The target is a hydroxylase from Pseudomonadota.

Target sequence: MFYQPELFPMIPAVAHGWETILRELDELAQAAFIKWPETNIYDGNWTVFPLFKAEQRVEQNCLLCPETTRLLETVPGLVNAGFSSLAPGTYIGPHYGYTNEVLRCHIGLKPSENCAIRVGPDVRSWSAGSCLVFDDTTEHEAWNRGTKTRVVLLFDFKRDPSRTVTFPAEFHTY

Starting binder sequence: SENLTEEERAEKIIEEKLPIVLEAFKNGDEETFFENFLEMNVYVSSAEAFEKAMKRAREHGLDEKEIEKLQRLFFIGFI

The two are predicted to dock like this:
Amino acid sequence: MFYQPELFPMIPAVAHGWETILRELDELAQAAFIKWPETNIYDGNWTVFPLFKAEQRVEQNCLLCPETTRLLETVPGLVNAGFSSLAPGTYIGPHYGYTNEVLRCHIGLKPSENCAIRVGPDVRSWSAGSCLVFDDTTEHEAWNRGTKTRVVLLFDFKRDPSRTVTFPAEFHTY
Amino acid sequence: SENLTEEERAEKIIEEKLPIVLEAFKNGDEETFFENFLEMNVYVSSAEAFEKAMKRAREHGLDEKEIEKLQRLFFIGFI
């Protein structure tokens, strides 16, 4: 299911800065983006530009996006953040995130036609400056069947900022 | 030294931490792994740095199944 973004006052606040965020995104070289390594769950080209990992800045990338970083630092309980890019023809198949201790927000930066995400039974699309909020431990998939690259600012934030996020148990299977 | 560029500093930290991270991963030592991994992973900021880390993981003796799982952890929270 999708949550109403207004339940989380910091999300509209960050989204109001979407033009500034887009301006910084537009300055990045394509080579700065990293191909998503789990190639078995998608077709096409899915790339990311990490800004925050596990509550910490990715300093080299944050230096390239100072205004985006400033906005993200206003988010209580921020865990992960970055740009997520889907080239035309990209399909991310059904999958699950690792913890429901966070919610995921997408802020639309570069929309594309025929481009959407399904979270459970619900399907939504992006537009410039729009917000989607969802629990990524619900089955979800995403696609770009349009002609333009779709880019969102993605960030995860704690449901309860006072708690520590637990890493997934599958690490222990070694 | 104090004059290292941000890129050179990142490389130094990865060089220091990655062997510890890889050994802990192979041994299932969760506490040692996360203690060092969380510190190191924020310096893996580029495709070049990531590919280099994966090459070193293979050289450390991780098999393809282990590599697949380790790759997810570098980008945990983006899937």

All structures and binding outcomes here come from a computational model, and none has been measured experimentally.

## Design 1: Ala47Leu

The predicted interface for Ala47Leu is likely worse than that of the starting binder, which remains the working design, the best so far. Ala47, in the binder's fourth helix, rests against target Ile34, whereas leucine only grazes it. A larger hydrophobic side chain can add contact only where it fits, and this spot may lack the room.

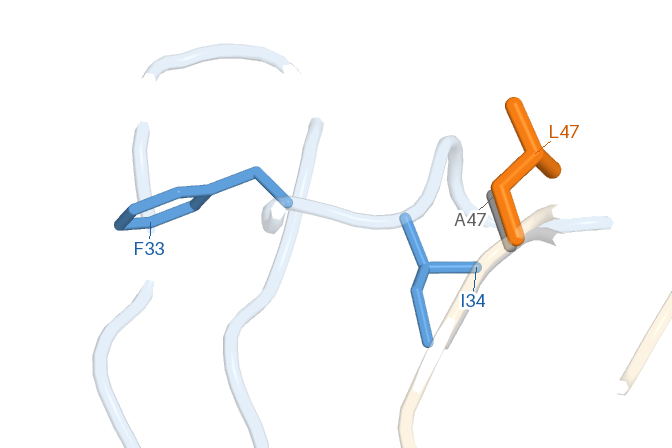
Ala47Leu beside target Phe33 and Ile34, with the old side chain gray, the new one orange and target residues blue. Throughout, dashed lines are the polar contacts of just the one model drawn; a bond that most other predictions lack is treated as absent in the text.

## Design 2: Asn41Met/Val42Ile

For Asn41Met/Val42Ile, the model predicts a loss of binding relative to the working design. Both positions lie in the binder's third helix. Met41 keeps the backbone hydrogen bond to target Lys53 but cannot replace the one made by asparagine's side chain. Ile42 stays against target Gln56 and trades Arg57 for Val58, while binder Ala47 loses target Ile34. The missing hydrogen bond is a plausible cost, but either substitution could be responsible, and neither is kept.

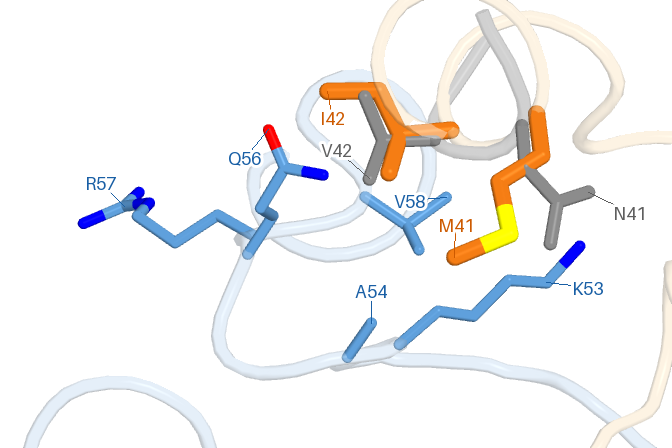
Asn41Met/Val42Ile with target Lys53, Gln56, Arg57 and Val58.

## Design 3: Asn41Lys/Lys69Ile

According to the model, Asn41Lys/Lys69Ile likely weakens binding greatly, and the pair is dropped. The variant cannot be placed reliably on the target, so there are no new contacts to read. Lys41 would bring a positive charge near target Lys53, and Ile69 removes one from the fifth helix near target Glu170. Both could be unfavorable, but their effects cannot be separated.

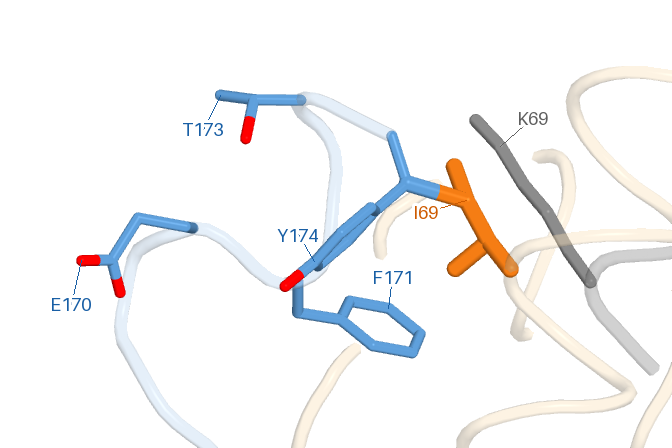
Lys69Ile with target Glu170, Phe171, Thr173 and Tyr174.

## Design 4: Arg72Lys

Arg72Lys brings no net change in predicted binding, so arginine stays. From the fifth helix, Arg72 forms salt bridges with target Glu38 and Glu170. Lysine keeps only the bridge to Glu38, and binder Phe25 loses touch with target Phe171. This suggests that the Glu170 bridge is dispensable while a positive charge still meets Glu38.

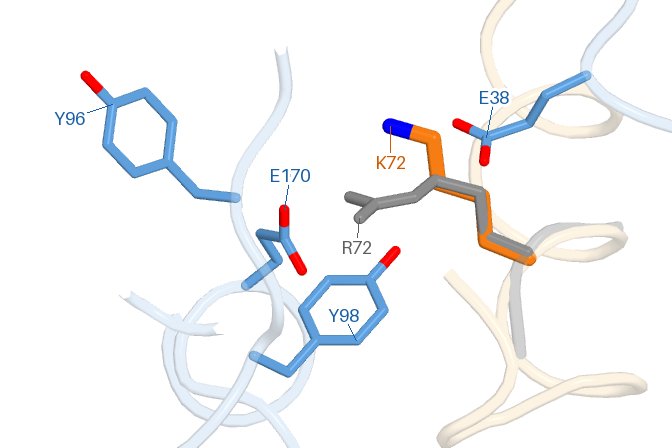
Arg72Lys among target Glu38, Tyr96, Tyr98 and Glu170.

## Design 5: Leu70Arg

With Leu70Arg, the modelled interface is likely far worse than that of the working design, which stands. Leu70 has no consistent contact with the target, and the variant has no dependable bound arrangement, so contacts do not explain the result. The leucine may help secure the fifth helix within the binder, a role that charged arginine would fill poorly.

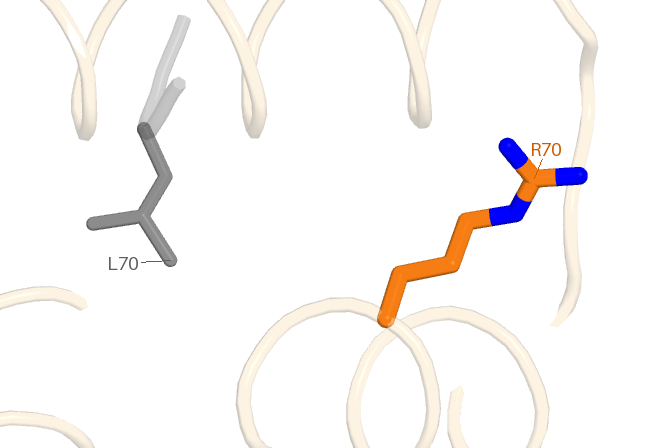
Leu70Arg laid onto the earlier design's pose, with no target residue near enough to draw.

## Design 6: Leu38Gln

The computed result for Leu38Gln is a loss of binding, and leucine is retained. This residue, in the loop before the binder's third helix, touches target Phe167 as either amino acid. Elsewhere, binder Ala47 loses target Ile34, and binder Phe74 loses its backbone hydrogen bond to target Lys53. A polar amide may suit this oily neighborhood less well and shift how the binder sits.

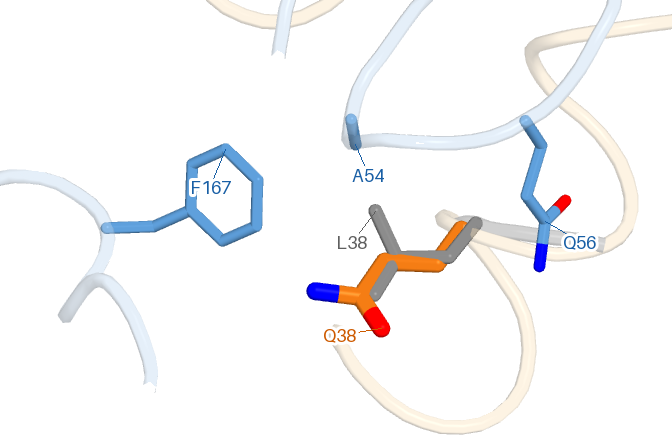
Leu38Gln near target Ala54, Gln56 and Phe167.

## Design 7: Phe33Ala/Lys69Glu

From what the model says, Phe33Ala/Lys69Glu likely diminishes binding, and it is set aside. Phe33, in the binder's second helix, lies against target Phe171, which alanine no longer reaches. Binder Glu30 also loses Phe171, and binder Ala47 loses target Ile34. Position 69 stays peripheral, brushing target Tyr174 instead of Glu170 and Thr173. Removing an aromatic partner for Phe171 is a reasonable explanation, though the charge reversal may contribute.

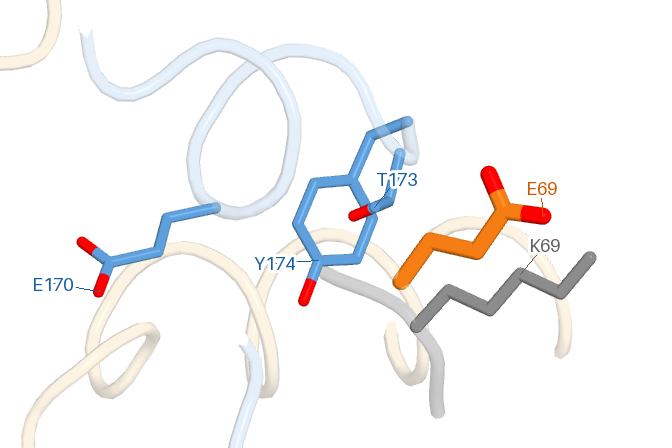
Lys69Glu near target Glu170, Thr173 and Tyr174.

## Design 8: Ile79Phe

Changing the binder by Ile79Phe has no net effect on predicted binding, and it is not adopted. At the binder's C-terminus, Ile79 touches target Trp36 and His95, and its backbone hydrogen-bonds to target Arg104. Phenylalanine preserves the Trp36 contact and the hydrogen bond but lets go of His95. Extra hydrophobic bulk alone seems to offer little here.

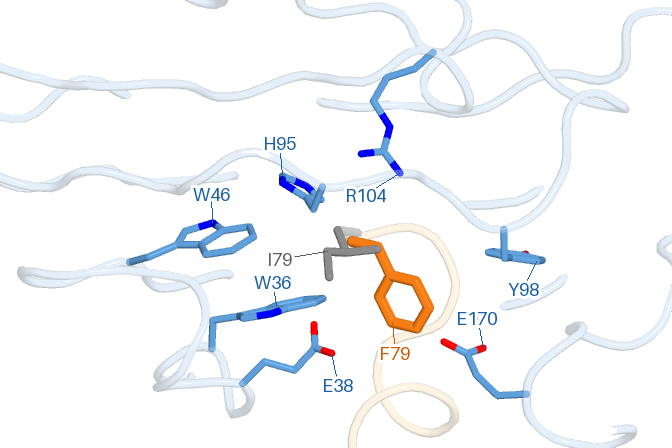
Ile79Phe with target residues including Trp36, Glu38, His95 and Arg104.

## Design 9: Leu38Phe

The predicted interface for Leu38Phe is likely on a par with that of the working design, so leucine stays. The ring meets target Ala54 in place of Phe167, exchanging one nonpolar contact for another. Taken with Leu38Gln, this suggests that hydrophobic character matters more at position 38 than the exact partner.

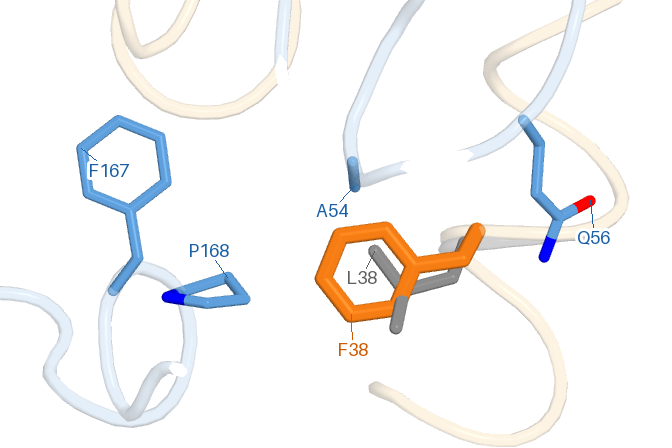
Leu38Phe between target Ala54, Gln56, Phe167 and Pro168.

## Design 10: Gln71Tyr/Gly77Ser

For Gln71Tyr/Gly77Ser, the prediction is a loss relative to the working design, and neither substitution carries forward. Tyr71, in the fifth helix, touches target Pro37 just as glutamine does. Ser77, in the binder's tail, keeps the backbone hydrogen bond to target Arg104 and adds contact with Asn80.

Other contacts appear, including binder Ile79 with target Glu38, but binder Phe34 loses target Phe171 and binder Phe78 loses target Val48. Glycine may allow the tail a closer fit, although the tyrosine could equally be the cause.

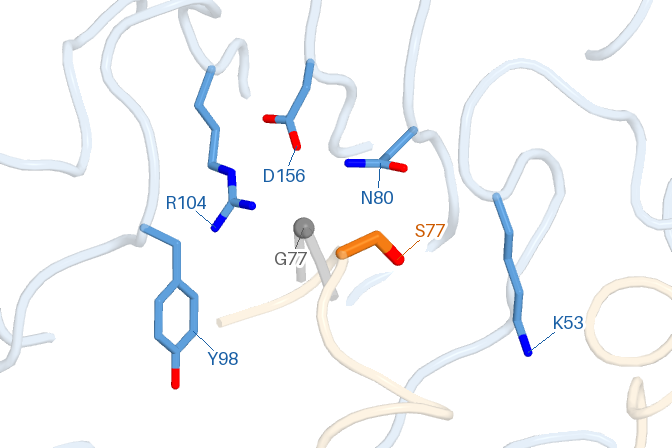
Gly77Ser with target Lys53, Asn80, Tyr98, Arg104 and Asp156.

## Design 11: Leu73Trp

The model indicates that Leu73Trp likely enhances binding, and this becomes the working design. From the fifth helix, Leu73 reaches only target Phe171. Tryptophan spans Phe167, Pro168 and Phe171, near the target's C-terminus. Its broad, flat indole suits aromatic and proline rings, and covering more of this nonpolar patch probably outweighs the lost contact between binder Val42 and target Arg57.

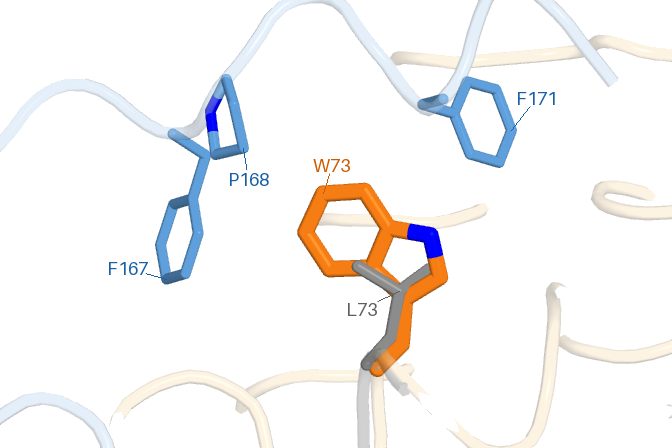
Leu73Trp against target Phe167, Pro168 and Phe171.

## Design 12: Ile79Arg

Adding Ile79Arg enhances predicted binding, and it joins Trp73 in the working design. Arginine retains the contacts that isoleucine now makes with target Trp36, Ile41 and His95, along with the backbone hydrogen bond to Arg104. It adds a salt bridge to target Glu38 and a hydrogen bond to the backbone of target Tyr96, although binder Phe75 loses target Val48.

Arginine's long stem can lie along nonpolar surfaces while its charged tip finds polar partners. That may be what phenylalanine lacks at this position.

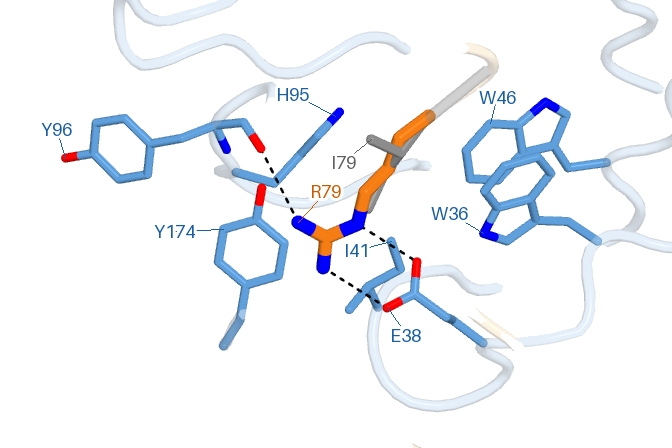
Ile79Arg with target residues including Trp36, Glu38, Ile41, His95 and Tyr96.

## Design 13: Glu68Gln

The modelled interface for Glu68Gln is likely equal to that of the working design, and glutamate stays. Neither side chain at this fifth-helix position contacts the target consistently. Binder Phe78 shifts from target Asn80 to Gly82, with no evident consequence. The negative charge at position 68 appears to matter little.

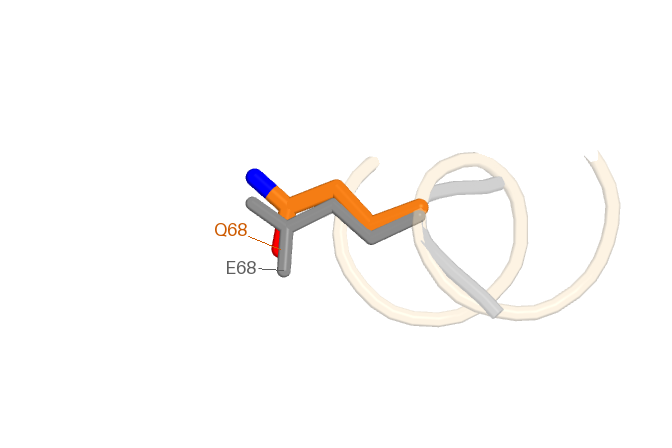
Glu68Gln, with no target residue close enough to draw.

## Design 14: Glu6Asp/Glu30Lys

Glu6Asp/Glu30Lys gives parity in computed binding and is not kept. In the first helix, Glu6 lies against target Gln60, while the shorter aspartate only skims target Leu63. In the second helix, Lys30 maintains contact with target Phe171 and gains a hydrogen bond to the backbone of target Ala169. Both positions may be tolerant, or a gain and a loss may cancel.

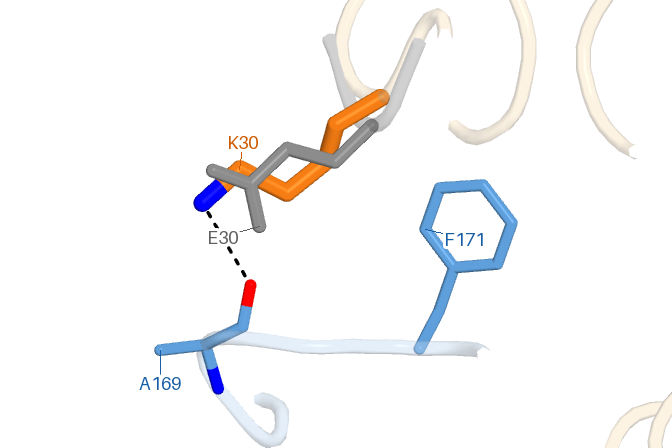
Glu30Lys beside target Ala169 and Phe171.

## Design 15: Ala10Val/Val42Pro

By the model's estimate, Ala10Val/Val42Pro likely enhances binding, and both substitutions enter the working design. In the first helix, valine makes full contact with target Gln60, which alanine hardly reaches. Pro42 keeps the contact with target Gln56.

Binder Glu6 gains target Glu59, and binder Glu30 gains target Glu170 and a hydrogen bond to the Phe171 backbone. Meanwhile, binder Asn41 and Val44 lose their backbone hydrogen bonds to target Lys53. Proline restricts the backbone and may reposition the third helix, while valine may fill a gap, but neither is tested alone.

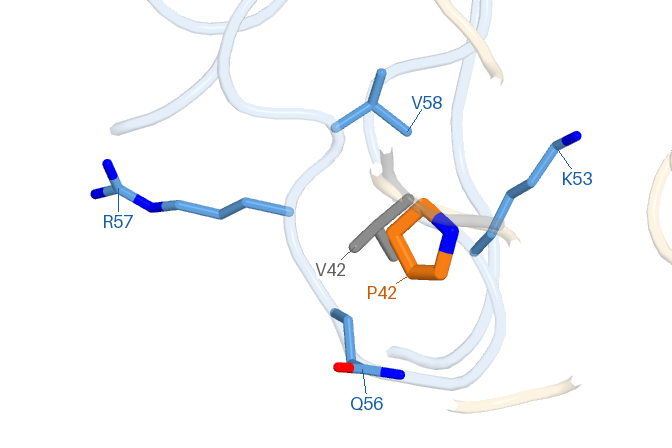
Val42Pro with target Lys53, Gln56, Arg57 and Val58.

## Design 16: Phe50Leu

Phe50Leu greatly impairs predicted binding, so phenylalanine stays. Phe50, in the fourth helix, now rests on target Ile34, and the smaller leucine makes only glancing contact. The backbone hydrogen bonds from binder Asn41 and Val44 to target Lys53 return, as does one from binder Ser45 to target Asn61, but the recent gains at binder Glu6 and Glu30 disappear. The ring may both cover Ile34 and brace the binder's helices, with the recovered hydrogen bonds unable to compensate.

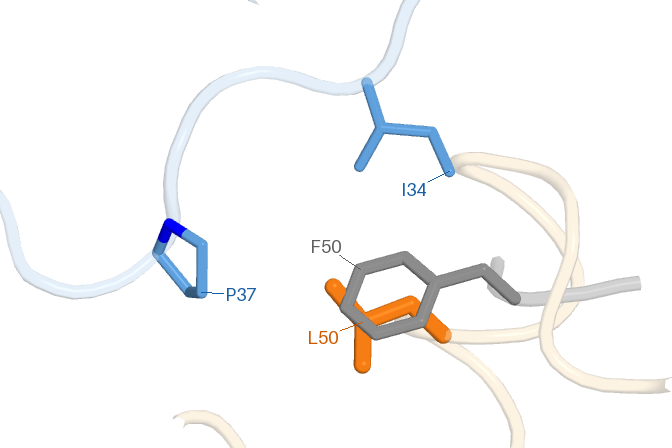
Phe50Leu near target Ile34 and Pro37.

## The resulting binder

The best design overall is design 15, carrying Ala10Val/Val42Pro/Leu73Trp/Ile79Arg. It is predicted to bind far better than the starting binder, and the model is confident in its interface.

Final binder sequence: SENLTEEERVEKIIEEKLPIVLEAFKNGDEETFFENFLEMNPYVSSAEAFEKAMKRAREHGLDEKEIEKLQRWFFIGFR

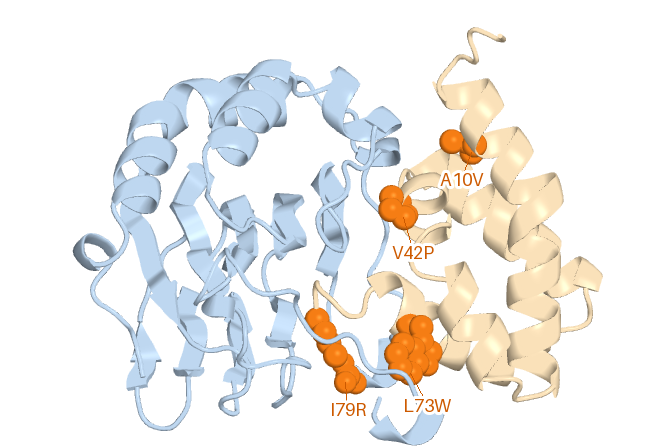
The whole final complex, with the target pale blue, the binder pale orange and side chains that differ from the start as orange spheres.

## What this target wants

The predictions favor broad nonpolar coverage of target Phe167, Pro168 and Phe171. Tryptophan at binder position 73 supplies it, alongside phenylalanines 25, 33, 34 and 37, Ile76 and a hydrophobic residue at 38. Against the target's Ile34 to Pro37 loop, they favor the aromatic Phe50 and a small residue at 47. Binder Phe75 also covers this loop, though it is never varied.

The binder's tail carries much of the remaining interface. Phe78 sits among target Trp36, Pro50 and Ala81, and the backbones of Gly77 and Arg79 hydrogen-bond to target Arg104. The predictions favor arginine at 79, which combines nonpolar contact with a salt bridge to target Glu38. Arginine and lysine serve about equally at 72, facing the same glutamate. Near target Gln60 and Gln56, Val10 and Pro42 are favored as a pair.

The predictions argue against leucine at 47 or 50, glutamine at 38, and arginine at 70, even though that position makes no steady target contact. Asn41Met/Val42Ile, Asn41Lys/Lys69Ile, Phe33Ala/Lys69Glu and Gln71Tyr/Gly77Ser are also disfavored, but only as pairs, since none of their substitutions is tested separately.